# Mutations at the interface of a minibinder with 2-aminomuconate deaminase

The target was 2-aminomuconate deaminase from Mycobacteriaceae, and the site was a largely helical surface with adjoining loops. Every structure and outcome here was computed, so each change in binding is a prediction rather than a measurement.

Target sequence: MTISYSSPEVGYLDQTAFKKLGFTQNVWAGDTLYLSGIAPFTGGDPEFVVEGIGSMKEQAAFILDILLKLLEAEGLTYSNLVALTVYVTSSEEFFGVAPLLVEAFGDRAPTQTLVGVSELAHPEQRIEITAIAVRG

Starting 90-residue minibinder: GVPRDQRFPFLQELMAEQEAEMYAHAKEQGYSGEEVKKLEKRFEQHKDVYGLSNEKDMAELKERAEKMTDSQFERLVAAMKNFLERLLKQ

The two are predicted to dock like this:
Amino acid sequence: MTISYSSPEVGYLDQTAFKKLGFTQNVWAGDTLYLSGIAPFTGGDPEFVVEGIGSMKEQAAFILDILLKLLEAEGLTYSNLVALTVYVTSSEEFFGVAPLLVEAFGDRAPTQTLVGVSELAHPEQRIEITAIAVRG
Amino acid sequence: GVPRDQRFPFLQELMAEQEAEMYAHAKEQGYSGEEVKKLEKRFEQHKDVYGLSNEKDMAELKERAEKMTDSQFERLVAAMKNFLERLLKQ
Repeated sequence: MTISYSSPEVGYLDQTAFKKLGFTQNVWAGDTLYLSGIAPFTGGDPEFVVEGIGSMKEQAAFILDILLKLLEAEGLTYSNLVALTVYVTSSEEFFGVAPLLVEAFGDRAPTQTLVGVSELAHPEQRIEITAIAVRG
Repeated sequence: GVPRDQRFPFLQELMAEQEAEMYAHAKEQGYSGEEVKKLEKRFEQHKDVYGLSNEKDMAELKERAEKMTDSQFERLVAAMKNFLERLLKQ
């Protein structure tokens, strides 16, 4: 089984932020792609810039755009997704976000787990999404 | 920059300009009536994401925009513009 690592440049975190924080964005194990959780951030060296402050909908839209770009960097699309875990600071607020996921995934939606948490990596962060995809 | 009390009117005008651009692009490209309807639905979701689809969300956006730093407001405007560009390339 081959394992490969990349953190594609897609307008997400600074390349130096991955090294400073000690993680990789995209890791292949054979035909399975594991993506680190995507937060509504840019920058990260020295500081994160939070996108969509005050709106889980805006944060989700940013995350989905980054997710697509990370998949496209590997020659994949949303239809290659098999599993999502969605972490939110308010499950009630998430109901306004769900239509965005329906539009993005359509009839080929991956599995989904929604988890409410007391906090995420930044006080202004309301949502984070981690994902698993497979090669076609 | 845009004065704080003018930020919400600015966002409303930007969205209206983007809607006009959408229709002009559809006309220029010769979109069918069904293709225009699909584009309109995507544009309505764009309005909803940015809080411009109903009066309650608009009141909340107005308060948020007036409280944002200049940098945060500039990023919001950029995010709205980037979405339209992606919408029109499909």

The site combined charged residues, including Lys57, Glu58, Asp65, Lys69, Glu72 and Glu103, with nonpolar ones such as Ala61, Leu68, Pro99 and Leu100. A loop contributed Glu51, Ile53 and Gly54. The binder faced it with helix 2 (Gln45, Asp48, Val49, Tyr50), helix 3 (Asp57, Arg64) and helix 4 (Gln72, Arg75, Arg86).

All mutations were in the binder. Each mutant was made from, and compared with, the best design so far, called the working design.

## 1. Asp48 to Met and Arg75 to Gln

With Asp48 changed to Met and Arg75 to Gln, predicted engagement with the target faded sharply. Asp48 had formed a salt bridge with target Lys57, and Arg75 had rested against the target's Val49. Both charges were removed, but the mutant could not be placed reliably, and the loss could not be assigned to either mutation.

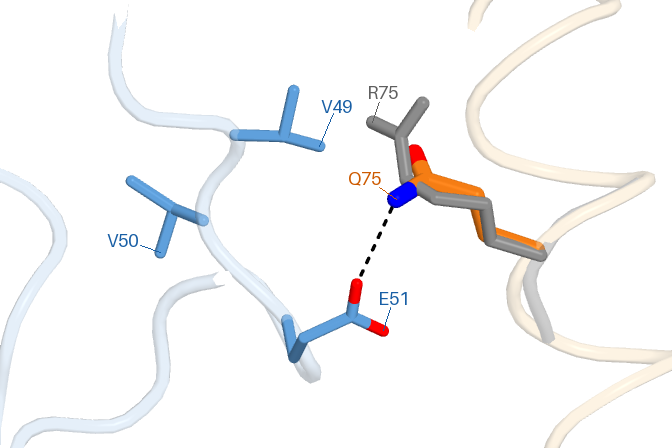
Arg75 to Gln, with the old side chain in gray, the new one in orange, and target Val49, Val50 and Glu51 in blue. These views use one predicted model apiece and draw its polar contacts as dashes; the text goes by what most predictions agree on, which may be fewer bonds.

## 2. Tyr50 to Val and Arg86 to Tyr

The model suggested that Tyr50 to Val with Arg86 to Tyr left affinity far lower than before. Tyr50 had lain against target Glu58, while Arg86 had paired with target Asp65 near the like charge of Lys69. No dependable binding arrangement emerged. The shorter reach of valine, the lost arginine charge or both may have been responsible.

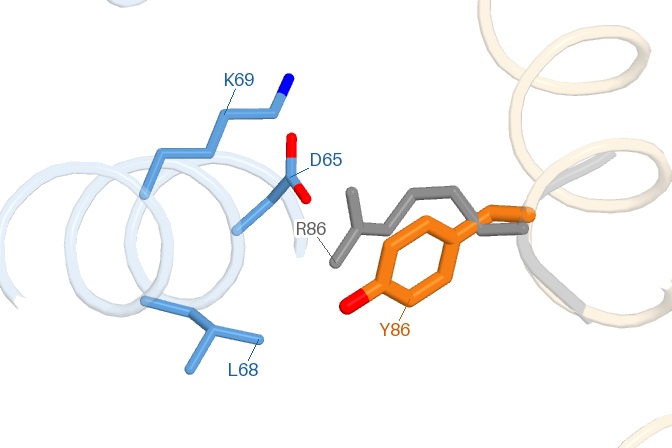
Arg86 to Tyr, overlaid on the working design's pose, with target Asp65, Leu68 and Lys69.

## 3. Arg64 to Tyr

Against the target, the Arg64 to Tyr mutant was predicted to perform far worse than the working design. Arg64 had hydrogen-bonded to the backbone of target Ile53, lain against Gly54 and formed a salt bridge with Glu58. The mutant's position was uncertain, but tyrosine probably could not replace a long, positive side chain that engaged both loop and helix.

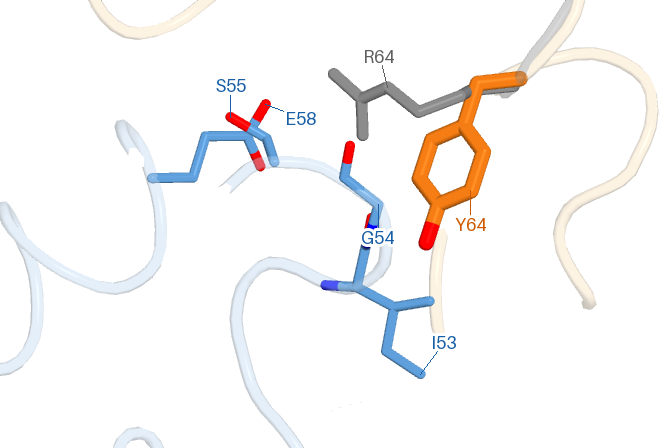
Arg64 to Tyr, overlaid on the working design's pose, with target Ile53, Gly54, Ser55 and Glu58.

## 4. Gln45 to Arg and Arg64 to Asn

When Gln45 was changed to Arg and Arg64 to Asn, modelled engagement weakened greatly. Gln45 had contacted target Leu100 and Glu103, and no trustworthy pose showed what replaced those contacts. Asparagine, short and neutral, could not preserve the salt bridge to target Glu58. That may have been enough to explain the result, leaving the effect of Arg45 unknown.

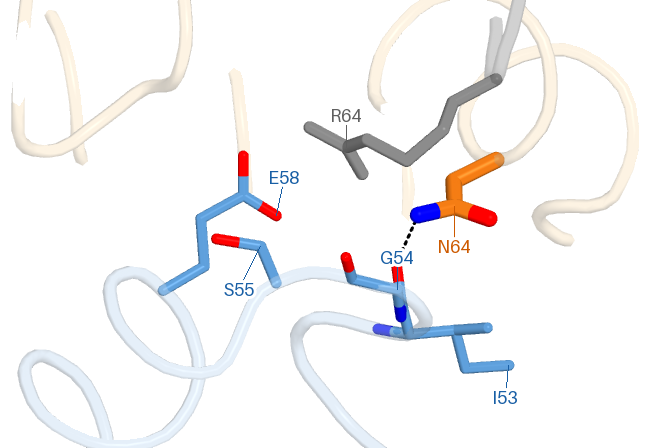
Arg64 to Asn, with target Ile53, Gly54, Ser55 and Glu58.

## 5. Asp48 to Tyr and Arg75 to His

According to the model, Asp48 to Tyr with Arg75 to His left affinity higher than before. Tyr48 gave up the salt bridge to target Lys57 but made a backbone hydrogen bond with that residue. It also packed against target Lys57, Pro99 and Leu100 and hydrogen-bonded to the backbone of Gly96. Position 75 exchanged its contact with target Val49 for a hydrogen bond to target Glu51, a suitable partner for a histidine ring.

Elsewhere, binder Lys41 gained a salt bridge to target Glu103, and binder Gln45 lost touch with target Leu100. Neither mutation could be credited alone, and both were carried forward.

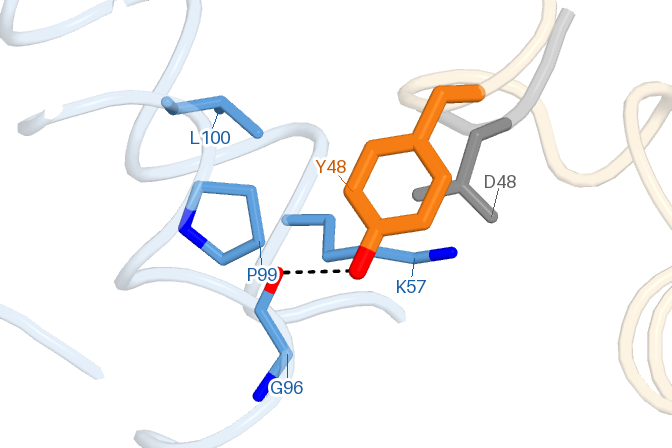
Asp48 to Tyr, with target Lys57, Gly96, Pro99 and Leu100.

## 6. Gln45 to Val

The Gln45 to Val mutant was predicted to perform better than the working design. Glutamine had touched only target Glu103, whereas valine also contacted Leu100, suggesting that a compact nonpolar side chain suited this patch. Binder Arg42 replaced Lys41 as the partner of target Glu103, and binder Asn82 gained a hydrogen bond to target Asp65. Binder Tyr48 and Val49 lost contact with target Leu100 and Glu58, respectively. Val45 was retained.

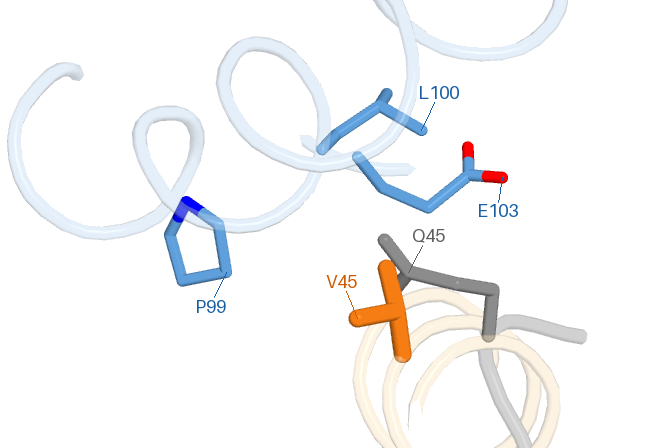
Gln45 to Val, with target Pro99, Leu100 and Glu103.

## 7. Arg86 to Glu

With Arg86 changed to Glu, predicted engagement faded. In the working design, Arg86 had bridged to target Asp65 and Glu72 and lain against Leu68 and Lys69. Glutamate paired with target Lys69 but brought a negative charge close to Asp65. This repulsion and the lost arginine contacts apparently outweighed the packing regained by binder Tyr48 and Val49.

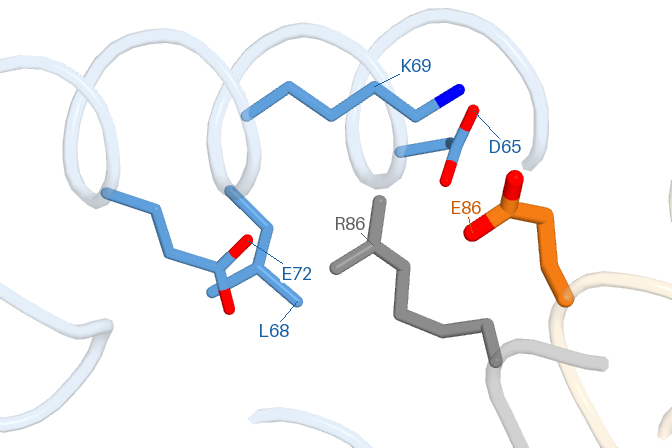
Arg86 to Glu, with target Asp65, Leu68, Lys69 and Glu72.

## 8. Tyr48 to Asp and Asn82 to Glu

The model suggested that Tyr48 to Asp with Asn82 to Glu left affinity lower than before. Asp48 restored the salt bridge to target Lys57 at the expense of tyrosine's packing and hydrogen bonds. On helix 4, Glu82 paired with target Lys69 but replaced the hydrogen bond to target Asp65 with a close approach of like charges. This mutant alone could not separate the two effects.

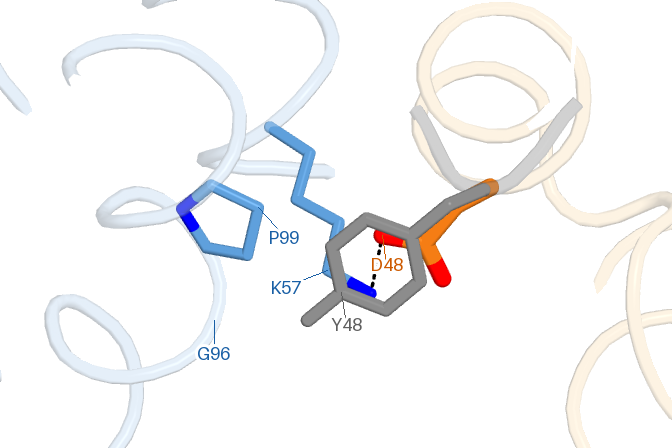
Tyr48 to Asp, with target Lys57, Gly96 and Pro99.

## 9. Asp57 to Gln

Against the target, the Asp57 to Gln mutant was expected to perform far worse than the working design. Binder Asp57 had formed a salt bridge with target Lys57, which neutral glutamine only grazed. The backbone hydrogen bond between binder Tyr48 and that lysine also disappeared. With tyrosine at position 48, the mutation left target Lys57 without an acidic partner, a plausible reason for so large a loss.

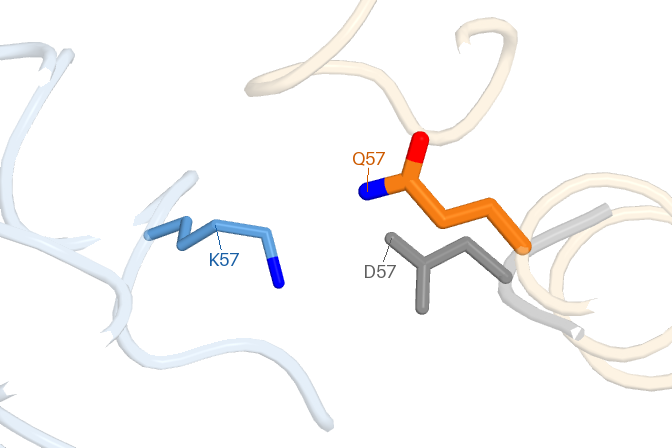
Binder Asp57 to Gln, with target Lys57.

## 10. Asn82 to Glu

When Asn82 alone was changed to Glu, computed engagement weakened. Glutamate again traded a hydrogen bond to target Asp65 for a salt bridge with Lys69, while sitting near the negative charge of Asp65. Binder His75 also lost its hydrogen bond to target Glu51, although binder Val49 and Arg86 gained some packing. A neutral amide appeared to suit this mixed-charge surface better than an acid.

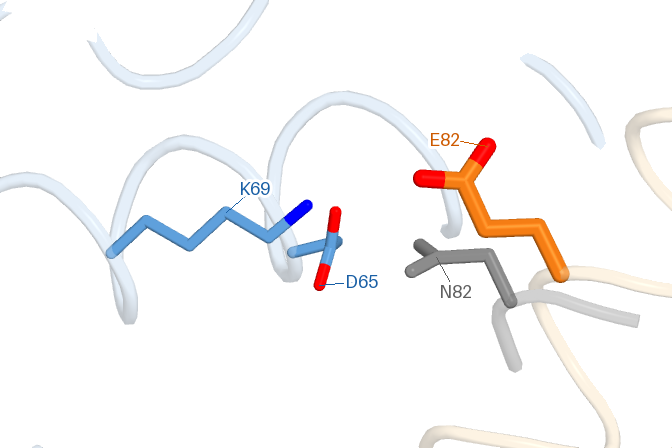
Asn82 to Glu, with target Asp65 and Lys69.

## 11. Tyr48 to Asp

The model indicated that Tyr48 to Asp alone left affinity higher than before. Tyrosine's contacts with target Lys57, Gly96 and Pro99 gave way to a salt bridge with Lys57, which binder Asp57 relinquished. On helix 4, Arg86 exchanged its bridge to target Asp65 for one to Glu103, Lys89 paired with target Glu72, and Asn82 lost its hydrogen bond to target Asp65.

The gain may have come from the new charge pair, the wider rearrangement or both, and Asp48 was carried forward. In hindsight, the result implicated Glu82 in the decline of mutant 8. It also hinted that His75 had helped mutant 5, although that mutation was never tested alone.

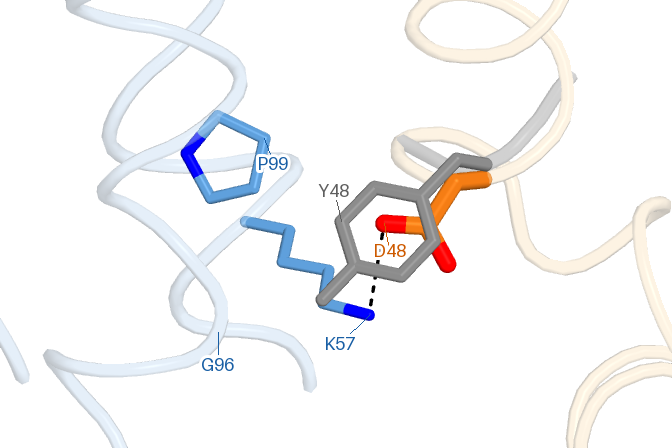
Tyr48 to Asp, with target Lys57, Gly96 and Pro99.

## 12. Arg86 to Glu

In this new background, the Arg86 to Glu mutant was predicted to perform far worse than the working design. Arg86 had been lying against target Leu68 and Tyr78 and pairing with Glu103. The mutant had no reliable placement, but reversing the charge presumably turned that attraction into repulsion. The larger penalty than in mutant 7 suggested that the cost of a mutation depended on the surrounding contacts.

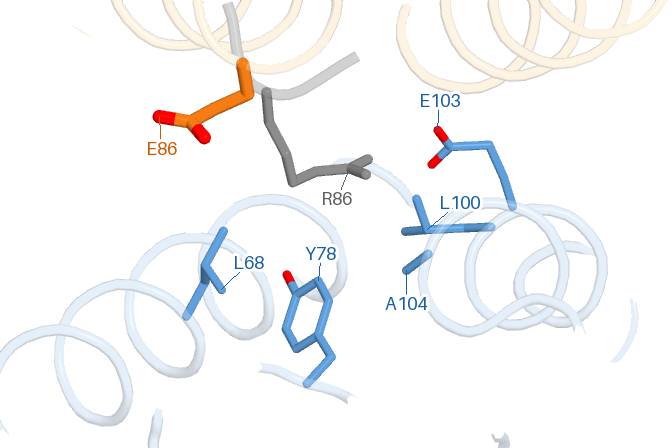
Arg86 to Glu, overlaid on the working design's pose, with target Leu68, Tyr78, Leu100, Glu103 and Ala104.

## 13. Lys89 to His

With Lys89 changed to His, predicted engagement faded. Lysine had reached from the end of helix 4 to form a salt bridge with target Glu72, whereas histidine made no lasting contact. Being shorter and mostly uncharged at neutral pH, it probably could not sustain the pairing.

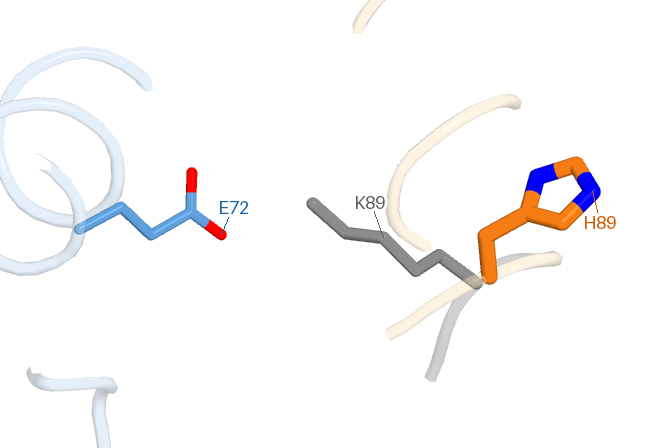
Lys89 to His, with target Glu72.

## 14. Gln72 to Gly

The model suggested that Gln72 to Gly left affinity much lower than before. Binder Gln72 had only brushed target Ile53, and glycine made no persistent contact, so the contacts did not explain the size of the loss. Glycine favors helices poorly and may have destabilized helix 4.

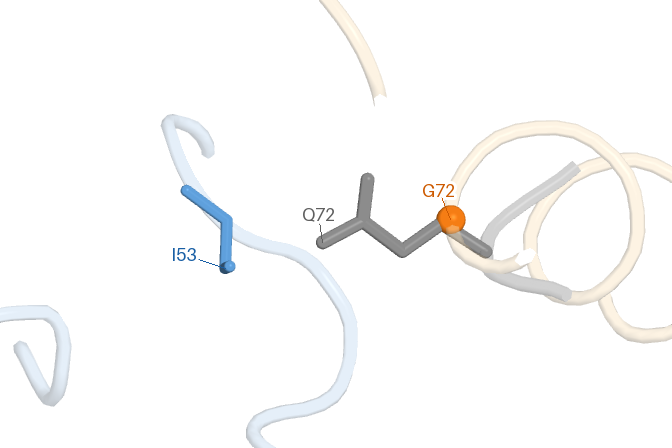
Gln72 to Gly, with target Ile53.

## 15. Val49 to Asp and Arg64 to Ile

The mutant combining Val49 to Asp with Arg64 to Ile was predicted to perform far worse than the working design. Binder Val49 had sat against target Lys57 and Leu100, while Arg64 had held target Ile53, Gly54 and Glu58. No convincing complex was obtained. Placing a charge at a nonpolar contact or removing arginine's polar interactions could each have caused the loss.

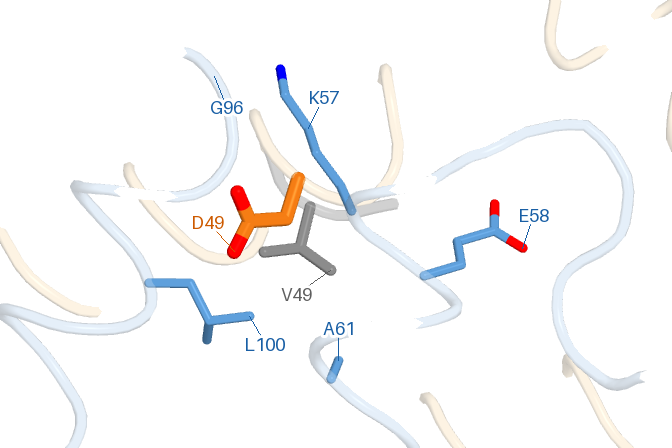
Binder Val49 to Asp, overlaid on the working design's pose, with target Lys57, Glu58, Ala61, Gly96 and Leu100.

## 16. Val49 to Glu

When binder Val49 was changed to Glu, modelled engagement fell steeply. Valine's packing against target Lys57 and Leu100 gave way to an uncertain pose. Despite the nearby lysine, the position seemed unsuited to an acid, probably because the larger, charged side chain would be partly buried beside target Leu100 and close to Glu58.

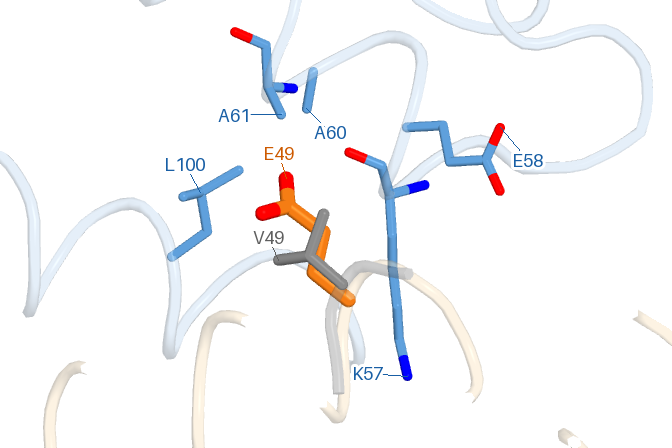
Binder Val49 to Glu, overlaid on the working design's pose, with target Lys57, Glu58, Ala60, Ala61 and Leu100.

## The final design and the preferences of the site

Mutant 11 was the best design overall, with a confidently modelled interface and far better predicted binding than the start. Because position 48 had returned to aspartate, its only net mutations were Gln45 to Val and Arg75 to His.

Final sequence: GVPRDQRFPFLQELMAEQEAEMYAHAKEQGYSGEEVKKLEKRFEVHKDVYGLSNEKDMAELKERAEKMTDSQFEHLVAAMKNFLERLLKQ

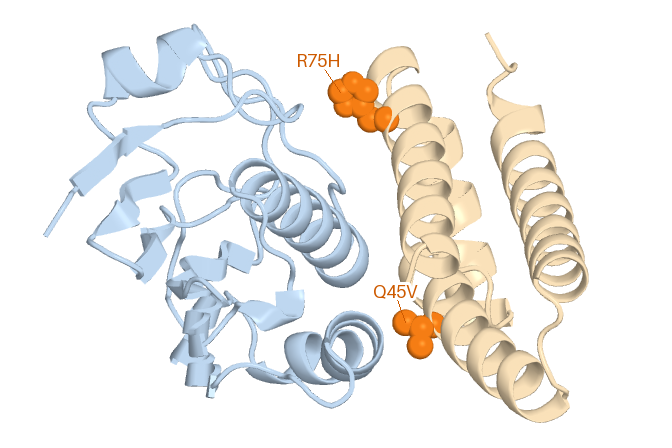
The final complex, with the target in pale blue, the binder in pale orange and the side chains that differ from the start as orange spheres.

The predictions favored compact nonpolar side chains at binder positions 45 and 49, against the patch around target Leu100, surrounded by complementary charges. Arg64 engaged target Glu58 and the adjoining loop, Arg86 paired with target Glu103, and Lys89 with target Glu72. Target Lys57 was best served by an acid, finally Asp48, while His75 offered a hydrogen bond to target Glu51. Binder Arg42, Tyr50, Phe83 and Gln90 also contacted the target, but none was varied alone.

The predictions disfavored replacing Arg64, putting an acid at binder position 49, 82 or 86, shortening Lys89 to histidine, placing glycine at binder position 72, and leaving target Lys57 without a negative partner.